Engineer: An arginine stands on a strand of our target, two positions along from a glutamate, so a binder meets opposite charges close together. The target is a DUF1795 domain-containing protein from Verrucomicrobiae, and the binder is a nanobody.

Target sequence: MLRIKPRKGFLPDTQAGSVEGRFLGGKLYEVTVHYSDPEASAQMMDGRFEELRRQITAEQGKLTNNLQQRTVTDQFATKTRSFHREPVKGLFILLAFTEVEDLLRNKRDSKFSLIYRNDNMKEQILQALASPGK

Starting nanobody: QVQLVESGGGLVQAGGSLRLSCAASRSTFNLAYAGWYRQAPGKQRELVADIGLDDRTNYADSVKGRFTIARDNAKNTAYLQMNSLKPEDTAVYYCNAKLDLTSTESLWGQGTQVTVSS

The predicted pose of the binder on its target:
């Protein structure tokens, strides 16, 4: 798994925190963009997420809402809402927003991620990431 | 502390089958991502198969048609069914997982040995 700093024009984004790529046999099949801002309120992060969701909806069509996912570990409790779409055969888009409660530090945080996944469509994934808002 | 527990490895004759399991301990959650990696002696660790929250799977060319990854969310467990095993499949198999898709870190198991004899 490779983590790189985002560059302008590579991602459909205004404020990405990090990017990961997954490779199989040297071929890129998944890109995840992580958005976090320790200085932003939960309301600001929700607004940024909803703005990104609107942008992707305009370009790719209406996203399907998934059931809320919850996790509980010794250190964290999370709630994740997510939305997905397969706009062309072989390209899967997932948006996920997570509220995190750090049970050891009594802190809450919000973050979200954009995932493009498809080993048969890596050129289209790279083009979508390079031309945000086209 | 959440730990991944791998099981199902062992010694098997060529042509045989094994099913590996990877379960997360001490938590109630669905695995958002699970992947199986393997490392043979003297080689680098390589991805064998993975499955995302969308249930889309990817396989290394060397195992396509022989291996199947699956997930049972009710049991918080990922599986790797390995059929038609070959001596070159001999390796330590490691599970890698994310608890949610927004995590920047993942968990690793300790590994389970698979040995395929001719």
């Amino acid at each position: 798994m490779l983590r790189i700093k985002p560059r302008k024009g590579f991602l459909p984004d205004t404020q990405a925190g990090s990017v990961e790529g997954r490779f199989l046999g040297g071929k890129l099949y998944e890109v995840t963009v992580h958005y976090s801002d320790p200085e932003a309120s939960a309301q600001m992060m929700d607004g940024r997420f909803e703005e990104l969701r609107r942008q992707i909806t305009a370009e790719q069509g209406k996203l399907t809402n998934n059931l809320q996912q919850r996790t509980v570990t010794d250190q964290f409790a999370t709630k994740t809402r997510s939305f997905h779409r397969e706009p062309v055969k072989g390209l899967f888009i997932l948006l996920a927003f997570t509220e995190v409660e750090d049970l050891l530090r009594n802190k809450r945080d919000s973050k979200f991620s954009l995932i493009y996944r498809n080993d048969n469509m890596k050129e289209q994934i790279l083009q979508a990431l390079a031309s945000p808002g086209k | 502390q959440v730990q991944l527990v791998e099981s199902g490895g062992g010694l098997v004759q060529a042509g045989g089958s094994l099913r590996l399991s990877c379960a997360a301990s001490r938590s109630t959650f669905n695995l958002a991502y699970a992947g199986w990696y393997r490392q043979a002696p003297g080689k680098q660790r390589e991805l064998v198969a993975d499955i995302g929250l969308d249930d889309r799977t990817n396989y290394a060319d060397s195992v396509k048609g022989r291996f199947t990854i699956a997930r049972d969310n009710a049991k918080n467990t990922a599986y790797l069914q390995m059929n038609s095993l070959k001596p070159e499949d001999t390796a330590v198999y490691y599970c890698n997982a994310k608890l949610d898709l927004t995590s920047t870190e993942s968990l690793w198991g300790q590994g389970t040995q698979v040995t395929v004899s001719s």

Analyst: Every structure and binding effect we discuss is a computed prediction, not a measurement. Numbering runs sequentially along each chain and follows no antibody scheme. That arginine is the target's R22, and the glutamate is E20.

Engineer: What does T102S do in the binder's CDR3?

Analyst: It brings a large predicted loss. T102 nestles among target A96, T98, K111, F112 and S113, hydrogen-bonding to T98 and, through its backbone, to H34. Serine keeps the hydroxyl, yet the complex has no reliable pose, suggesting that threonine's methyl group supplies important packing.

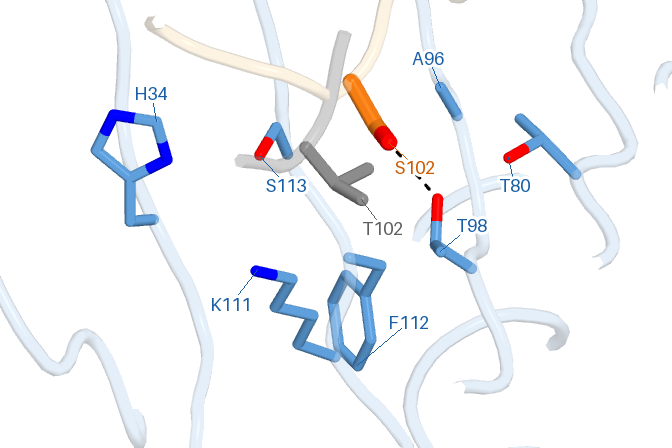
T102S near target A96, T98 and F112, with the old side chain gray, the new one orange and target residues blue. Each close-up shows one of several predicted models, with close polar atoms joined by dashes; a bond that most other predictions lack is treated as absent in the text.

Engineer: And K98G, in the same loop?

Analyst: That design scores far below the start. K98 forms a salt bridge with target E20, despite the positive R22 nearby. Glycine removes the charge and loosens the backbone, and either could explain why the binder's placement becomes uncertain.

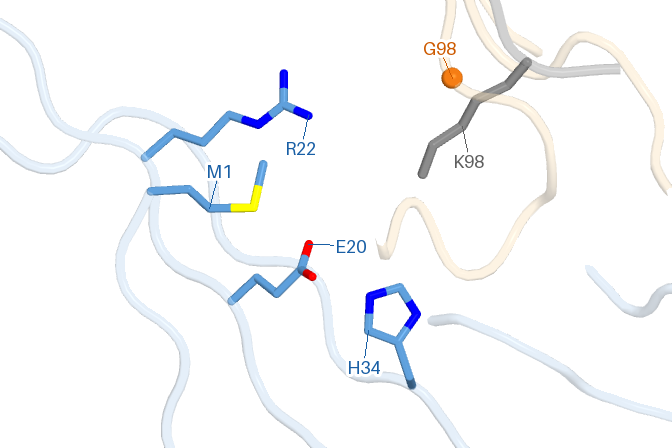
K98G beside target E20, R22 and H34.

Engineer: How does F29S fare in CDR1?

Analyst: It outperforms the start in silico and becomes the current lead. Serine rests against target T71, as phenylalanine does. Elsewhere, binder R26 gains a salt bridge to target D74, binder T28 a hydrogen bond to the backbone of target V72, and binder L99 a backbone hydrogen bond to target T71. The smaller residue may let both loops settle against this strand.

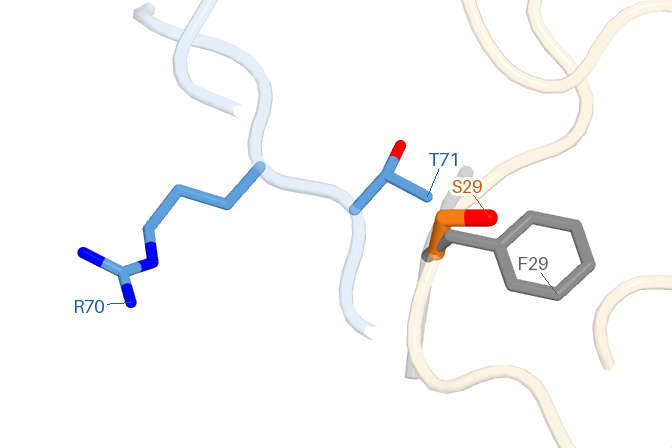
F29S beside target R70 and T71.

Engineer: Keeping that serine, what about Y33F?

Analyst: The change is predicted to be deleterious. This CDR1 ring still lies against target R22 but loses its hydrogen bond to it, so the tyrosine hydroxyl appears useful.

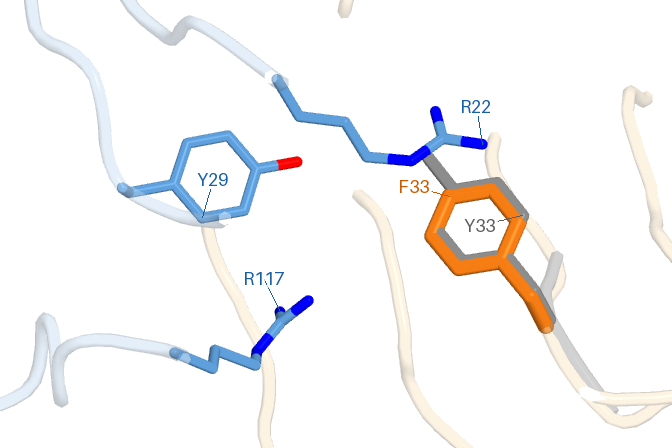
Y33F with target R22, Y29 and R117.

Engineer: Suppose S29D comes together with I51G in CDR2.

Analyst: The pair scores below the current lead. D29 trades target T71 for packing on R70 and a hydrogen bond to its backbone, while G51 loses a marginal contact with target R117. New polar contacts form elsewhere, but binder T28 loses its backbone pairing with target V72, and binder D50 its packing against target Y29. Neither change can be blamed alone.

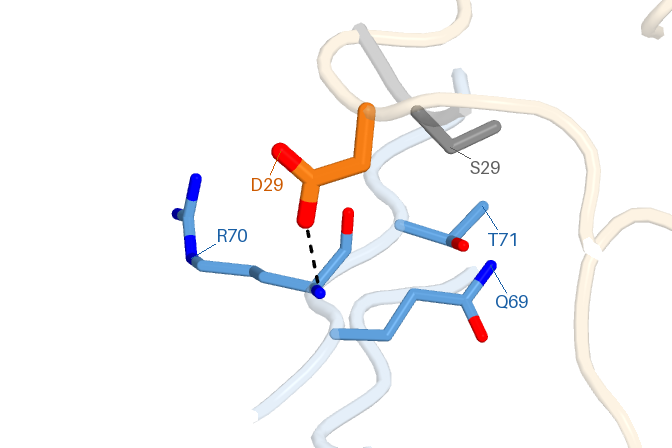
S29D beside target Q69, R70 and T71.

Engineer: What happens with L99W in CDR3?

Analyst: The design is much less likely to bind, by the model. Leucine lies against target T71 and bonds to it through the backbone, whereas tryptophan only grazes target Q69. Binder T28 also loses its backbone pairing with target V72, so the bulky ring may unsettle CDR1.

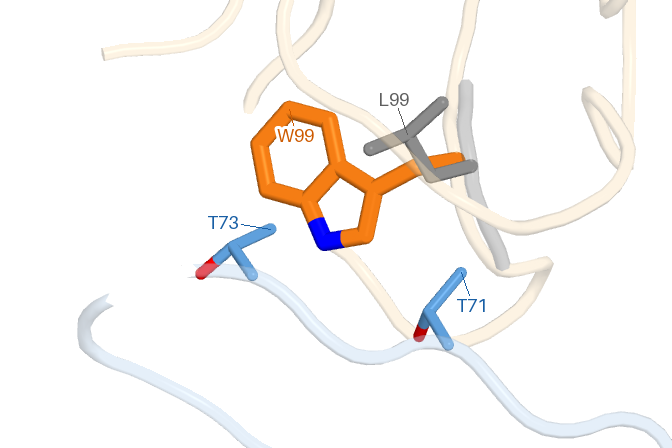
L99W near target T71 and T73.

Engineer: How about two acids, Y33D in CDR1 and N96E in CDR3?

Analyst: Together they underperform the current lead in silico. Both form salt bridges with target R22, as does binder D50, where N96 has only a faint contact. But the tyrosine's packing goes, D33 sits near the like-charged target E30, and binder T28 loses both hydrogen bonds to target V72. Those costs may outweigh the new bridges.

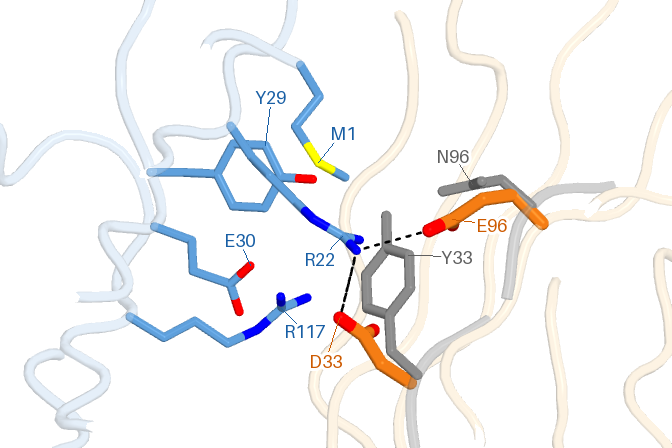
Y33D and N96E around target R22, Y29 and E30.

Engineer: What does the model make of K98H?

Analyst: It predicts a large loss, with no dependable arrangement of the complex. Histidine is shorter than lysine and mostly neutral, so it probably cannot replace the salt bridge to target E20.

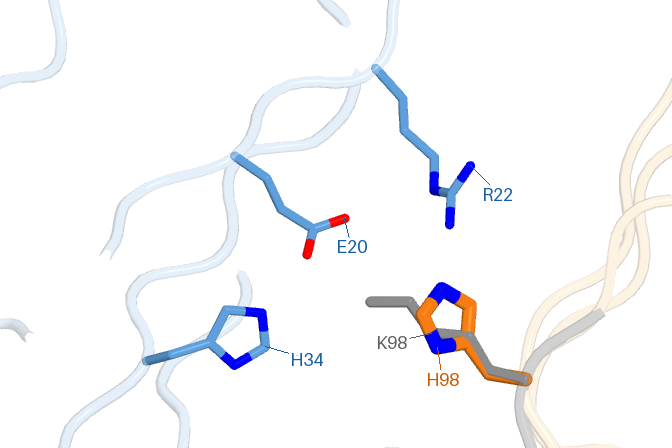
K98H laid onto the earlier design's pose, with target E20, R22 and H34.

Engineer: And K98Q?

Analyst: It scores far below the current lead, again without a trustworthy pose. Glutamine is fairly long and polar but uncharged. Taken with glycine and histidine, it points to a need for positive charge within reach of target E20.

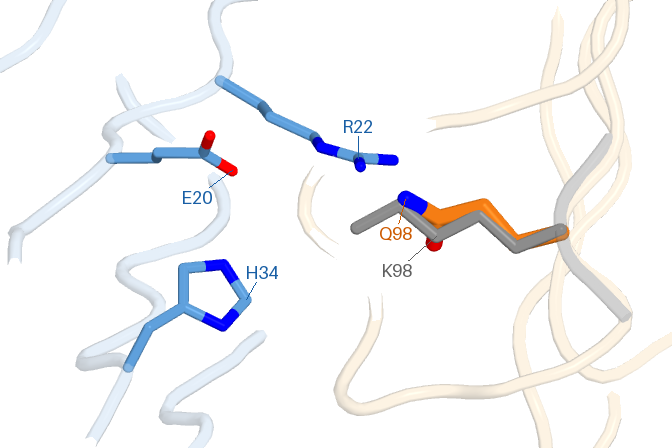
K98Q beside target E20, R22 and H34.

Engineer: What comes of combining N58T in CDR2 with L101Y in CDR3?

Analyst: A predicted gain, so both join F29S in the current lead. T58 keeps the contact with target Y29 and adds hydrogen bonds to target R117 and D119. Y101 covers target L94 and I115, as leucine does, and also reaches A96. Binder L53 picks up target F92, though binder L99 loses its hydrogen bond to target T71. The benefit could come from either change or both.

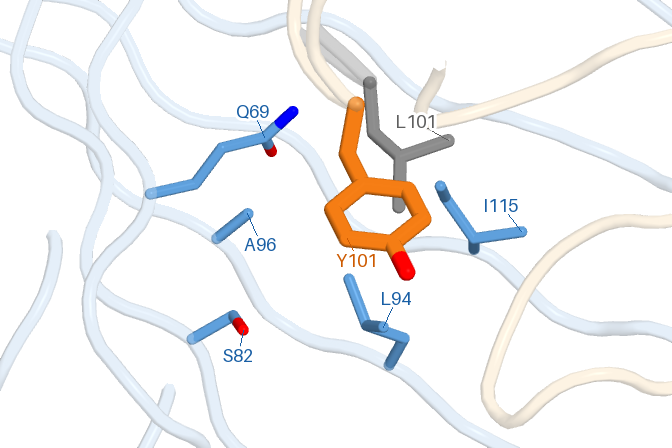
L101Y among target S82, L94, A96 and I115.

Engineer: From there, what does L99E do?

Analyst: It makes binding less likely, by the model. Leucine's packing against target T71 dwindles to glancing contacts with Q69 and T71. Binder V2 also leaves target T73, and binder T28 loses a hydrogen bond to target V72. Considering tryptophan too, a medium-sized nonpolar side chain seems to suit this spot.

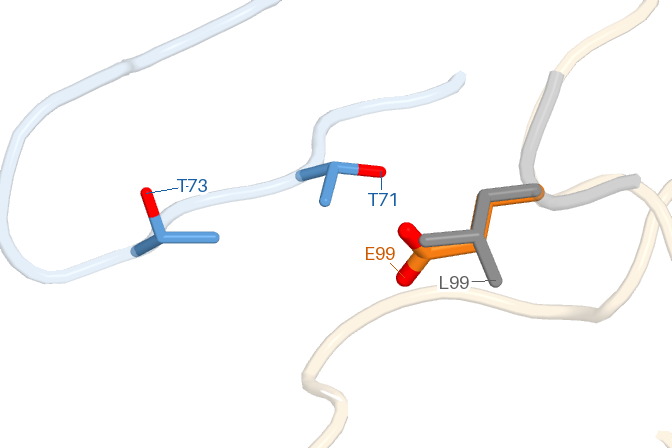
L99E near target T71 and T73.

Engineer: And Y59G in CDR2?

Analyst: It is predicted to be neutral and is not carried forward. Either residue only brushes target L24, so the ring apparently adds little to the interface.

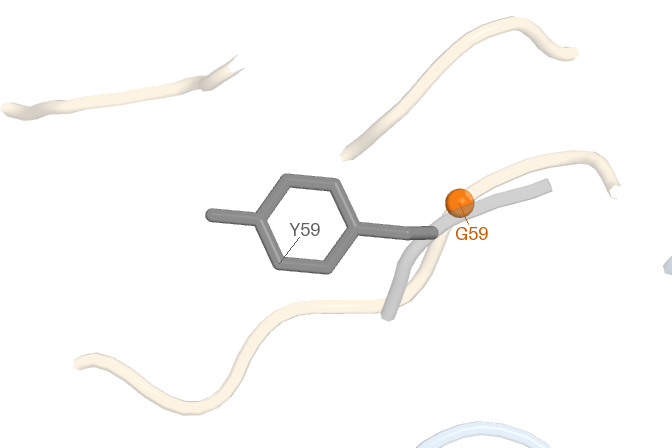
Y59G, with no target residue close enough to draw.

Engineer: Where does T102N land?

Analyst: Far below the current lead in predicted binding. Asparagine keeps the hydrogen bond to target T98 and adds others, involving backbone atoms, with target H34, A96 and K111. Yet of threonine's packing, only target S113 remains. As with serine, the likely lesson is that polar groups cannot replace a snug, branched shape here.

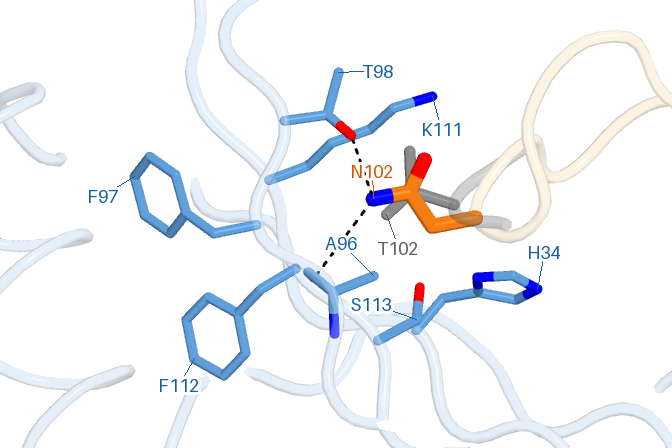
T102N among target H34, A96, T98, K111 and S113.

Engineer: What about D100Y in CDR3?

Analyst: It is predicted to be strongly deleterious, leaving the pose uncertain. D100 only skims target T71, T78, T80 and T98, so its contacts do not explain this. Tyrosine might be too large, or aspartate might help shape the loop.

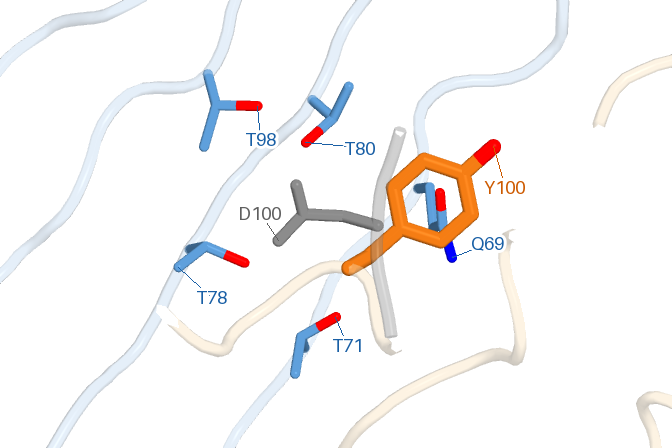
D100Y laid onto the earlier design's pose, near target T71, T78, T80 and T98.

Engineer: How does N30G compare, in CDR1?

Analyst: It scores about level with the current lead, which stays. A faint contact with target Q69 disappears, while binder T28 and S29 exchange some contacts for others along the same target strand, perhaps evening things out.

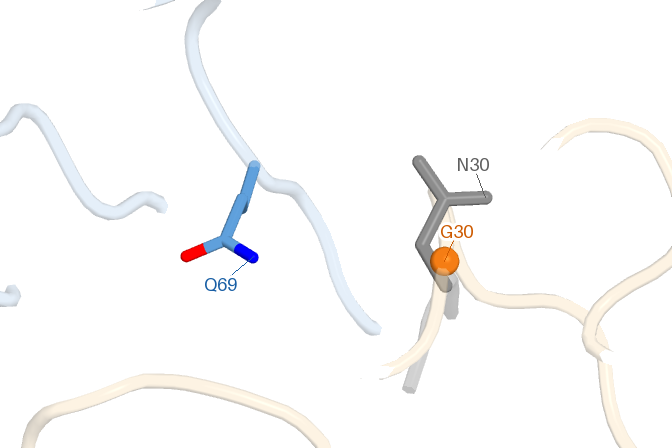
N30G near target Q69.

Engineer: What is the result for Y101E?

Analyst: It underperforms heavily in silico, and no convincing pose emerges. Tyrosine covers target L94, A96 and I115. Glutamate would bring a charge to that nonpolar patch, a probable burial cost that both leucine and tyrosine avoid.

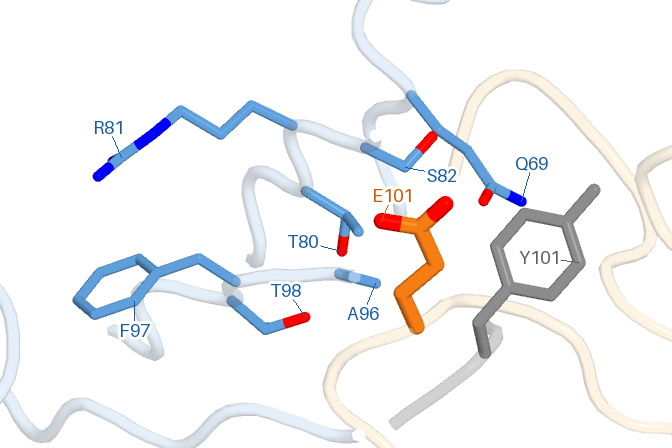
Y101E laid onto the earlier design's pose, near target T80, S82 and A96.

Engineer: And R26K in CDR1?

Analyst: Predicted binding is essentially unchanged, and arginine stays. Here R26 only grazes target V72 and T73, and lysine only V72. The arginine's salt bridge to target D74 comes and goes between models, so it is probably not an anchor.

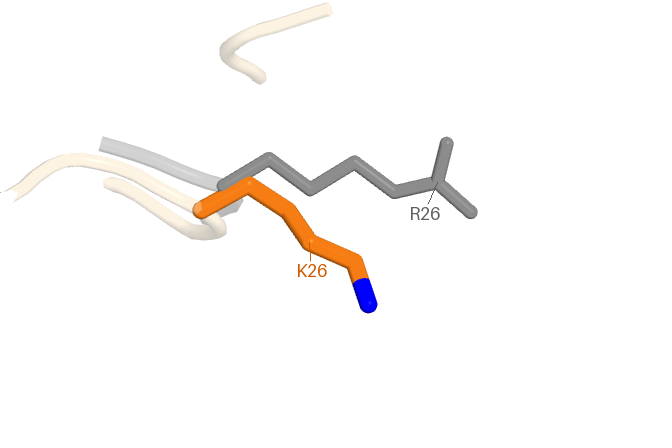
R26K, with no target residue near enough to show.

Engineer: What does G52I do in CDR2?

Analyst: It is predicted to be beneficial and enters the current lead. Glycine makes no steady contact, whereas isoleucine meets target F92, L94, I115 and R117, plausibly filling a gap over the patch that binder Y101 also touches. Binder N96 gains a hydrogen bond to target R22 as well.

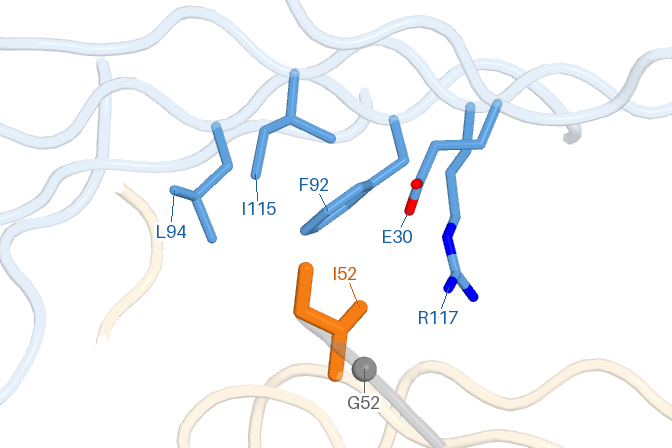
G52I among target F92, L94, I115 and R117.

Engineer: Which design comes out best overall?

Analyst: The one carrying F29S, G52I, N58T and L101Y. It scores far above the start, with a confidently predicted interface.

Its sequence is: QVQLVESGGGLVQAGGSLRLSCAASRSTSNLAYAGWYRQAPGKQRELVADIILDDRTTYADSVKGRFTIARDNAKNTAYLQMNSLKPEDTAVYYCNAKLDYTSTESLWGQGTQVTVSS

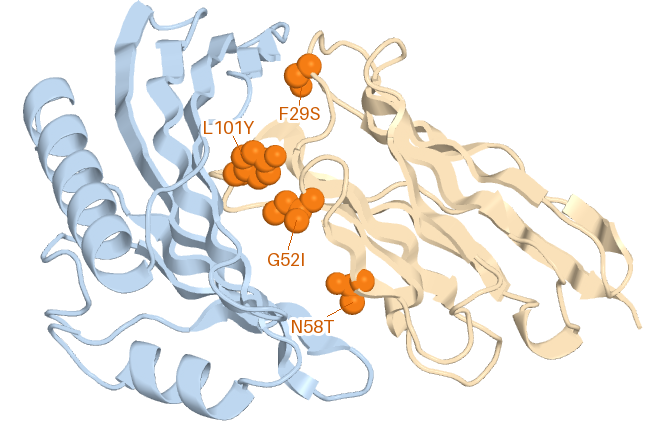
The whole final complex, with the target pale blue, the binder pale orange and side chains that differ from the start as orange spheres.

Engineer: So what does this target want from a binder?

Analyst: In CDR3, the predictions favor lysine at 98 to pair with target E20, and threonine at 102 to fit among target A96, T98 and F112. They favor covering the target's nonpolar patch around F92, L94 and I115 with binder I52 and Y101. Threonine at 58 offers a hydrogen bond to target R117, although its benefit is not separated from that of Y101.

They also favor tyrosine at 33, whose ring and hydroxyl both engage target R22. Along the target's T71 and V72, they prefer a small serine at 29 and leucine at 99, with the backbone pairing of binder T28 intact. Binder positions 26, 30 and 59 tolerate the one substitution each receives.

By these predictions, avoid removing the charge at 98, putting an acid at 99 or 101, placing a bulky ring at 99 or 100, or giving up close packing at 33 or 102 for extra salt bridges or hydrogen bonds.